# Swapping side chains on a nanobody against an IPT/TIG domain protein

The target is an IPT/TIG domain-containing protein from Betaproteobacteria.

Target sequence: MNFLKLRRVVWATLFVCGTAMAAPHASVPSVATVGRPVAVTGGGFNPGALISVRVTGPGDTVSMAAVVVAADGSLTHTLVVAQDGAHRVQLLLADGSAATPELLFQATR

Starting nanobody, numbered sequentially rather than by an antibody scheme: DVQLVESGGGLVQPGGSLRLSCAASESIAGVDLMAWYRQGPGEQRELVAVIESDGSPKYADSVKGRFTISRDNAKNMVYLLMSNLRPEDTAVYYCNRDGEGPWGQGTQVTVSS

Modelled complex:
């Protein structure tokens, strides 16, 4: 009977608390279909924080959505765009400052 | 299209209170999250408070303990009770539902002696 696994389990539980300090990050597919869901995902946020998802589309159209960060510091948001062309997505802190770099995707028909 | 109309703003002294209202043209009962934003002169639009469909509120740190968001799904209303107002709370306040179109006119709140 190998007892080494018990020692590893104890060590693993002690390391989980350190990851909350990672820098915020986000991801979106680089290509999307007009009228179909697009998933915006992210992590490294403070749990329970308020985040705005700003989407800027063709003709400088802007939409905003509010998201509450999950208990593990992650977030997900589904968006649907109405126009083909270049879109920019940025996650903002509650005060309106950038939380992440701007992301780009192309919407096609 | 859902239209959102903000009201209840005005001029108040520091330490004063106001209650903002947001009337929706369609049912908000199925809307997962309703929000209040504000924008001061020359400033970025700031997320102030959100309220989830189950009534759970969240606040920006700048307003915690002073502002209370609530929703009345039966009346299609969202409220923002603002207490202990400060000059930095001066802004146009906007109601928003997730992903909805252009911003409305908003309601002006001015905190000045």

All structures and effects on binding here are computed estimates, and none has been tested experimentally.

## Trial 1: E100F

Grafting E100F onto the starting design improves its predicted grip on the target. Glu100, in the binder's CDR3 loop, has no stable partner. Phe100 brushes the target's Met64, and the binder's framework residue Tyr37 now rests against that methionine too. A nonpolar ring may suit these surroundings better than a carboxylate, though its direct contact is light. This variant becomes the baseline, the design to beat.

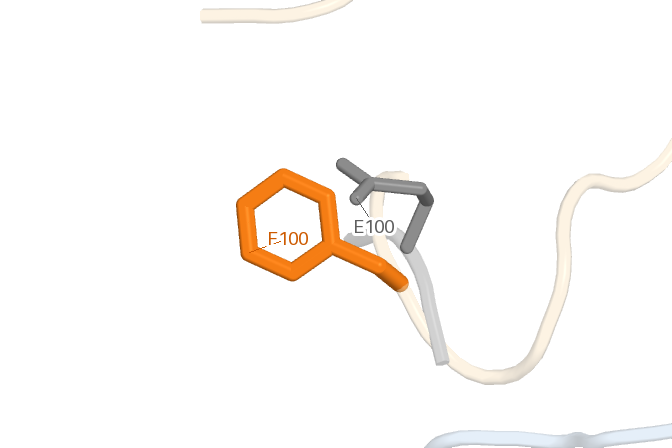
E100F, with the old side chain in gray and the new one in orange; target residues, blue in close-ups, are too distant to appear here. In every panel, a dashed line is a polar contact in that particular model; the discussion ignores those that don't recur across predictions.

## Trial 2: R97E

Introduced into the baseline, R97E has little effect on predicted binding. Arg97 in CDR3 only grazes the target's Met64, and Glu97 makes no lasting contact. The binder's Tyr37 also comes away from Met64. That a charge reversal is tolerated suggests the positive charge is not essential. The baseline keeps Arg97.

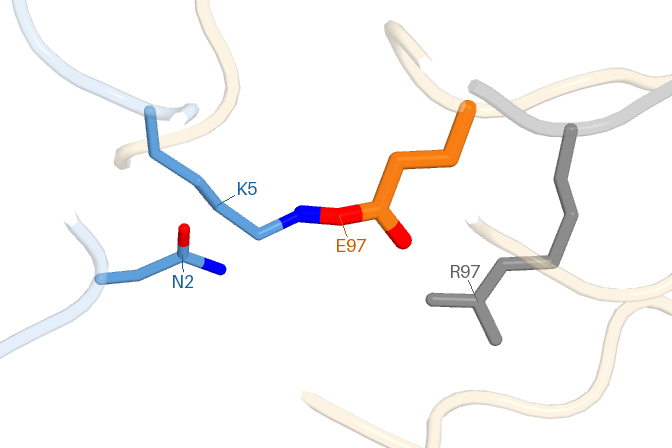
R97E, shown with the target's Asn2 and Lys5.

## Trial 3: N96D

Next is N96D, which is predicted to bind about as tightly as the baseline. This CDR3 swap turns an amide into a similarly shaped carboxylate, and both residues just skim the target's Met64. The added charge appears to find no partner, and Asn96 stays.

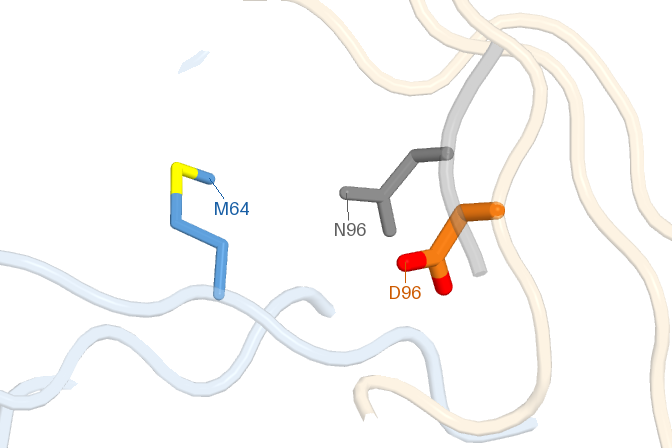
N96D beside the target's Met64.

## Trial 4: V50I

The computed verdict on V50I is detrimental. The binder's Val50, in CDR2, sits against the target's Leu50, and isoleucine does the same. The contacts alone do not explain the loss, although the extra carbon may be awkward in a space that valine already fills. Val50 is retained.

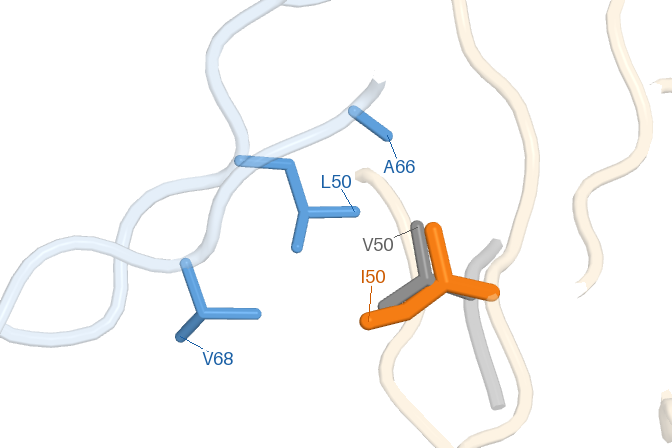
V50I among the target's Leu50, Ala66 and Val68.

## Trial 5: K58W

Adding K58W to the baseline greatly loosens its modeled grip. Lys58 in CDR2 lies against the target's Leu50 and Val68, a reminder that lysine's long hydrocarbon stem can make nonpolar contacts. The tryptophan variant cannot be placed reliably on the target, so its contacts are unknown. A rigid double ring may not fit where a flexible chain does. The swap is dropped.

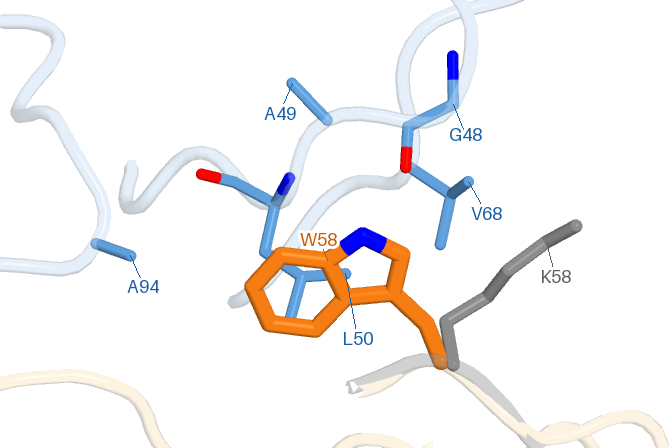
K58W, overlaid on the baseline's pose, with the target's Gly48, Ala49, Leu50, Val68 and Ala94.

## Trial 6: R97K

In this binder, R97K impairs predicted binding. Lysine keeps the positive charge in CDR3 but loses arginine's faint contact with the target's Met64. Glutamate loses that same contact without a penalty, so the contacts leave this result unexplained. A conservative swap is not necessarily the safer one, and Arg97 remains.

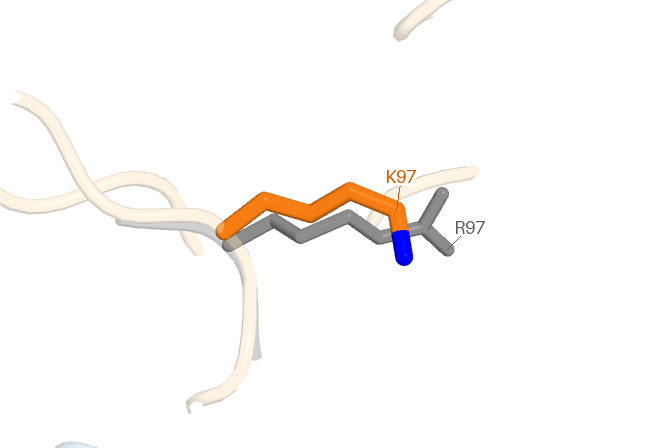
R97K, with no target residue near enough to be drawn.

## Trial 7: Y59E

With Y59E, the nanobody is predicted to bind more tightly than the baseline. Tyrosine and glutamate at this CDR2 position both make only glancing contact with the target's Leu50. The difference appears next door, where the binder's Lys58 gains a contact with the target's Gly48. The benefit may therefore be indirect, coming from how the neighboring lysine sits. Y59E joins E100F in the baseline.

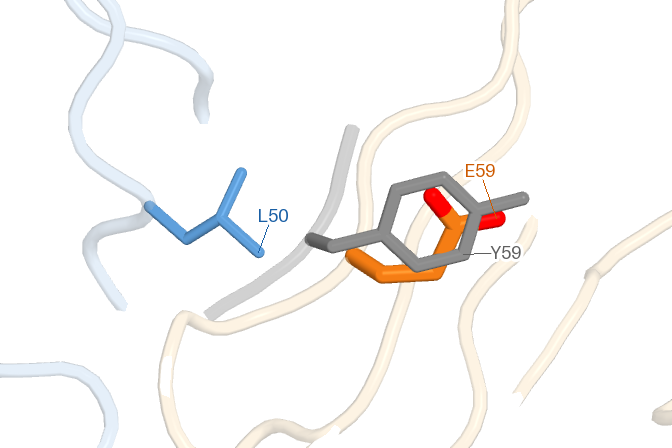
Y59E near the target's Leu50.

## Trial 8: D98E

D98E comes out as inconsequential for predicted binding. Asp98 in CDR3 hardly reaches the target's His77. Glutamate, one methylene longer, hydrogen-bonds to that histidine and leans on the target's Ala65. These contacts look useful, yet bring no clear gain, perhaps because fixing a longer side chain in place and stripping away its water has a cost. The baseline is unchanged.

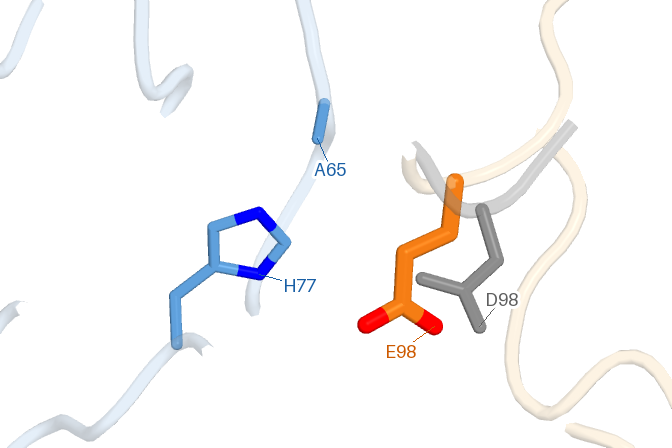
D98E with the target's Ala65 and His77.

## Trial 9: L33N

Putting L33N into the baseline strengthens its predicted hold on the target. Leu33 in CDR1 makes a nonpolar contact with the target's Ala66, whereas Asn33 hydrogen-bonds to that residue's backbone. Ala66 lies in a strand, and an amide side chain is a natural partner for a strand's exposed backbone groups.

Nearby, the binder's Val50 gains contacts with the target's Ala66 and Val68, and framework Leu47 reaches the target's Ile51, while the binder's Gln44 leaves the target's Gly96. The new bond and closer packing plausibly both contribute. L33N is carried forward.

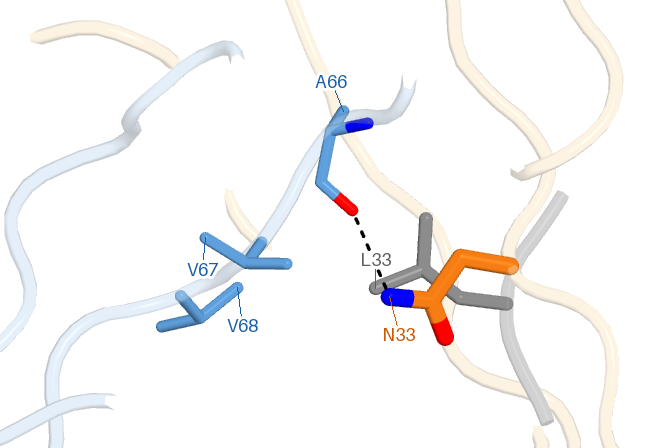
L33N alongside the target's Ala66, Val67 and Val68.

## Trial 10: D98E

Introduced into the baseline that now carries Asn33, D98E improves predicted binding. Asp98 only brushes the target's Ala65 and His77, while Glu98 again rests on the alanine and hydrogen-bonds to the histidine. This time more of CDR3 joins in: the backbone of Gly99 bonds to the target's Ser63, and the binder's Phe100 gains contacts with the target's Val55 and Thr61.

Only L33N separates this trial from trial 8, so the value of Glu98 depends on that swap. Asn33 may seat the binder in a way that lets the loop engage more fully. D98E enters the baseline.

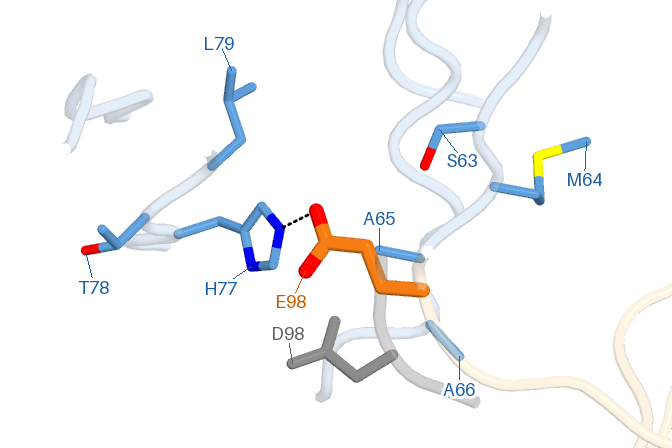
D98E with the target's Ser63 to Ala66 and His77 to Leu79.

## Trial 11: F100Y

The F100Y variant is expected to bind more loosely than the baseline. The binder's Phe100 now nestles among the target's Val55, Thr61, Val62, Ser63 and Val81, a largely nonpolar patch. Of these, tyrosine keeps only Ser63, and it adds a hydrogen bond to the backbone of the target's Val80.

The binder's Gly99 also loses its bond to the target's Ser63, and Val50 in CDR2 parts from the target's Ala66. Accommodating the hydroxyl seems to cost more packing than the new bond repays. Phe100 stays.

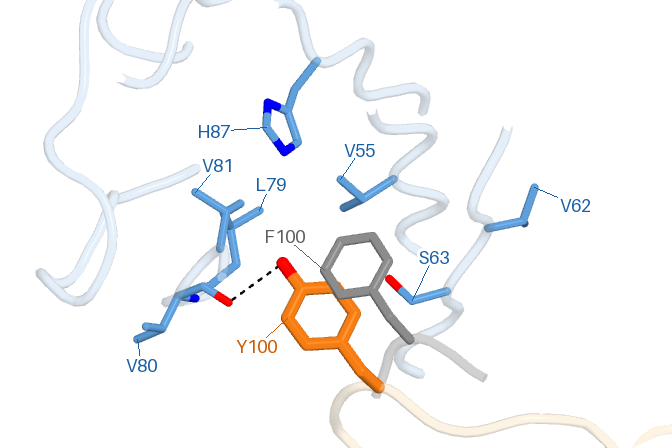
F100Y amid the target's Val55, Val62, Ser63, Leu79, Val80, Val81 and His87.

## Trial 12: E98K

For E98K, the prediction is unfavorable. Lys98 lies against the target's Ala65 and His77 but lacks glutamate's hydrogen bond to the histidine. Further along CDR3, Gly99 trades its bond to the target's Ser63 for a backbone pairing with Met64, and the binder's Phe100 loses the target's Val55 and Thr61. Length alone appears insufficient: the position seems to need a hydrogen-bond acceptor with enough reach. Glu98 is kept.

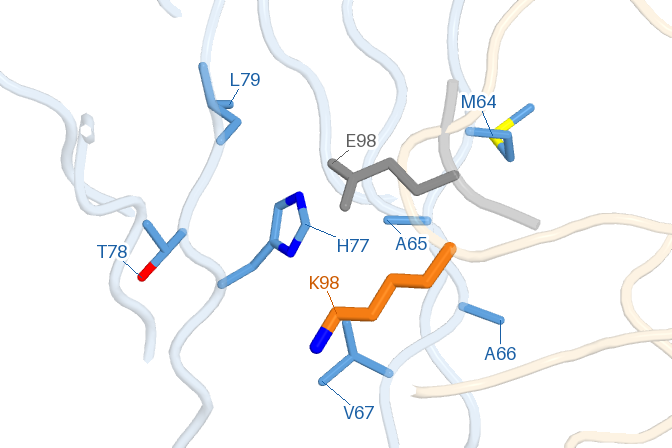
E98K with the target's Met64 to Val67 and His77 to Leu79.

## Trial 13: F100E

Grafting F100E onto the baseline, which restores the starting residue, loosens its predicted grip. Glutamate gives up the ring's contacts with the valine-rich patch and merely grazes the target's Ser63 and Met64. The binder's Glu98 still touches the target's His77 but no longer bonds to it, and the bond from the binder's Gly99 to Ser63 goes too. The ring probably helps anchor the loop as well as covering nonpolar surface, so the baseline retains Phe100.

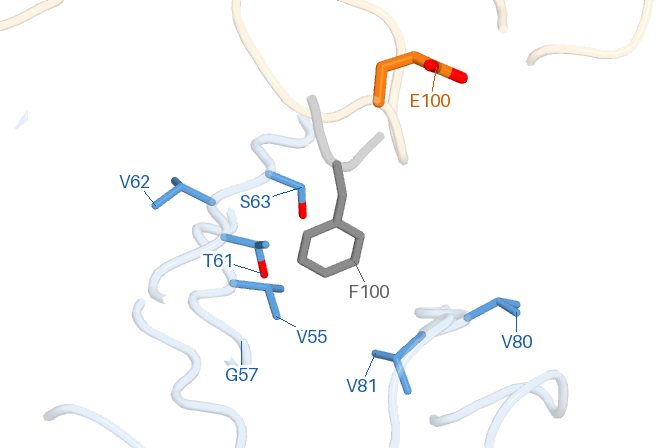
F100E with the target's Val55, Gly57, Thr61, Val62, Ser63, Val80 and Val81.

## Trial 14: V50R

When introduced into this binder, V50R severely impairs predicted binding. Arginine keeps valine's contacts with the target's Leu50, Ala66 and Val68, adds Val67, and hydrogen-bonds to the Ala66 backbone. The binder's Gln44 and Lys58 also pick up the target's Gly96 and Gly48, respectively.

However, the binder's Leu47 loses the target's Ile51, and Asn96 in CDR3 loses a hydrogen bond to the backbone of the target's Met64. Forcing a large, charged group into a nonpolar site likely outweighs the added contacts. The swap is discarded.

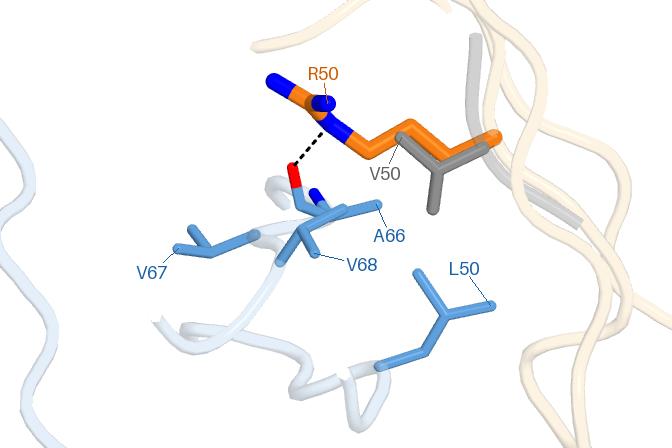
V50R against the target's Leu50, Ala66, Val67 and Val68.

## Trial 15: G99F

G99F gives a nanobody predicted to bind about as tightly as the baseline. This CDR3 position bonds to the target's Ser63 through its backbone, which phenylalanine can do as well as glycine. Elsewhere, the binder's Gly101 pairs with the backbone of the target's Val62, and the binder's Tyr37 and Lys58 settle against the target's Ser52 and Gly48, respectively. Why these additions bring no benefit is unclear, though the ring itself finds nothing to rest on. Gly99 remains.

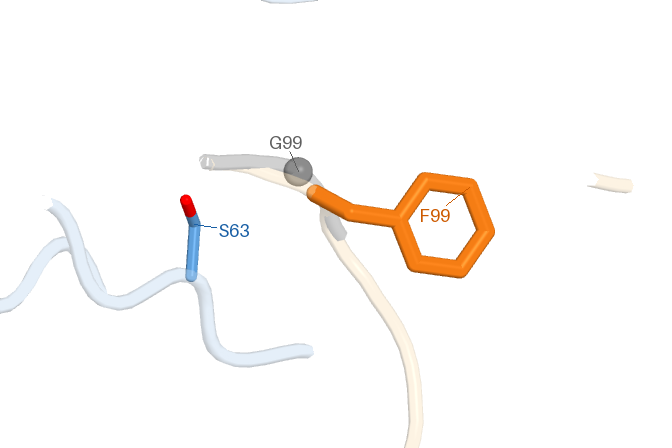
G99F beside the target's Ser63.

## Trial 16: A35L

The modeled effect of A35L is strongly detrimental. Ala35 in CDR1 lightly touches the target's Ala66, while leucine presses on the target's Met64 and Ala65. The binder's Gln44 and Gly99 gain contacts, but much of what arrived with L33N disappears: the binder's Asn33, Leu47 and Val50 lose their links to the target's Ala66, Ile51 and Val68, respectively. The larger side chain may act as a wedge between the surfaces. Ala35 stays.

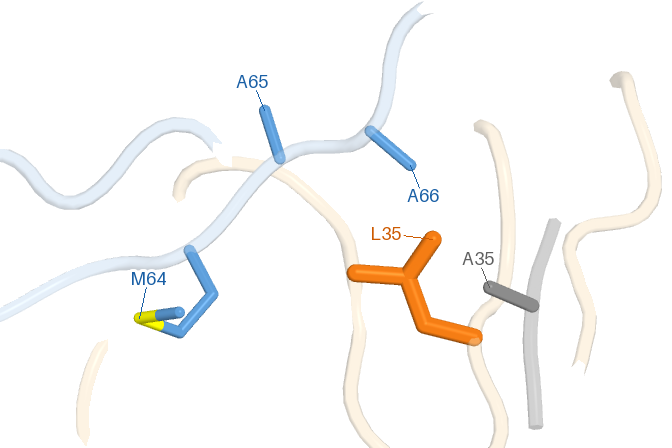
A35L facing the target's Met64, Ala65 and Ala66.

## Trial 17: E52D

Adding E52D leaves the baseline's predicted grip essentially unchanged. Glu52 in CDR2 just reaches the target's Val68, and the shorter aspartate has no consistent contact. The binder's Lys58 gains a contact with the target's Gly48. With the charge preserved and little contact to lose, the shortening seems to matter little, and it is not adopted.

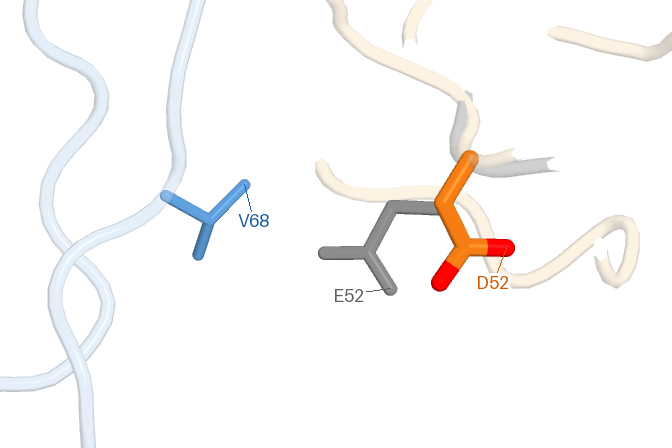
E52D near the target's Val68.

## The final design

The best design is L33N+Y59E+D98E+E100F. It is predicted to bind far better than the starting nanobody, and its interface is modeled with confidence.

Final sequence: DVQLVESGGGLVQPGGSLRLSCAASESIAGVDNMAWYRQGPGEQRELVAVIESDGSPKEADSVKGRFTISRDNAKNMVYLLMSNLRPEDTAVYYCNREGFGPWGQGTQVTVSS

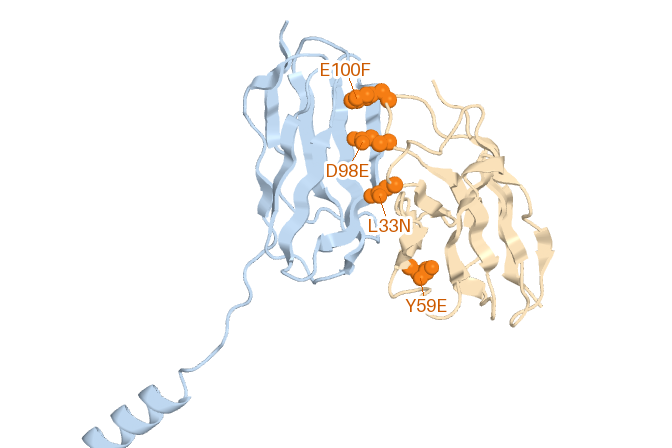
The final complex, with the target in pale blue, the binder in pale orange and the side chains that differ from the start as orange spheres.

## What this target wants from a binder

The predictions favor a binder that hydrogen-bonds along the target's strand from Ser63 to Ala66. The binder's Asn33 and Asn96 offer amides to the backbone of Ala66 and Met64, and its Gly99 backbone bonds to Ser63. With Asn33 present, glutamate is preferred at binder position 98, where it reaches the target's His77. Position 100 favors phenylalanine's nonpolar ring, set against the target's Val55, Val62 and Val81.

Around the target's Leu50 and Val68, the favored binder residues are a compact Val50 and a flexible Lys58, with Glu59 perhaps helping indirectly. The framework also takes part, although no swap tests these contacts. Its Tyr37 and Trp103 cover the target's Met64, Tyr37 bonds to the target's Ser52, and Glu46 meets the target's Asp95. Framework Leu47 adds nonpolar packing and a backbone pairing with the target's Ala94.

Above all, the predictions argue against bulk at binder positions 35, 50 and 58. They also disfavor tyrosine or glutamate at 100 and lysine at 97 or 98. A new contact is most promising when it leaves the surrounding packing and hydrogen bonds intact.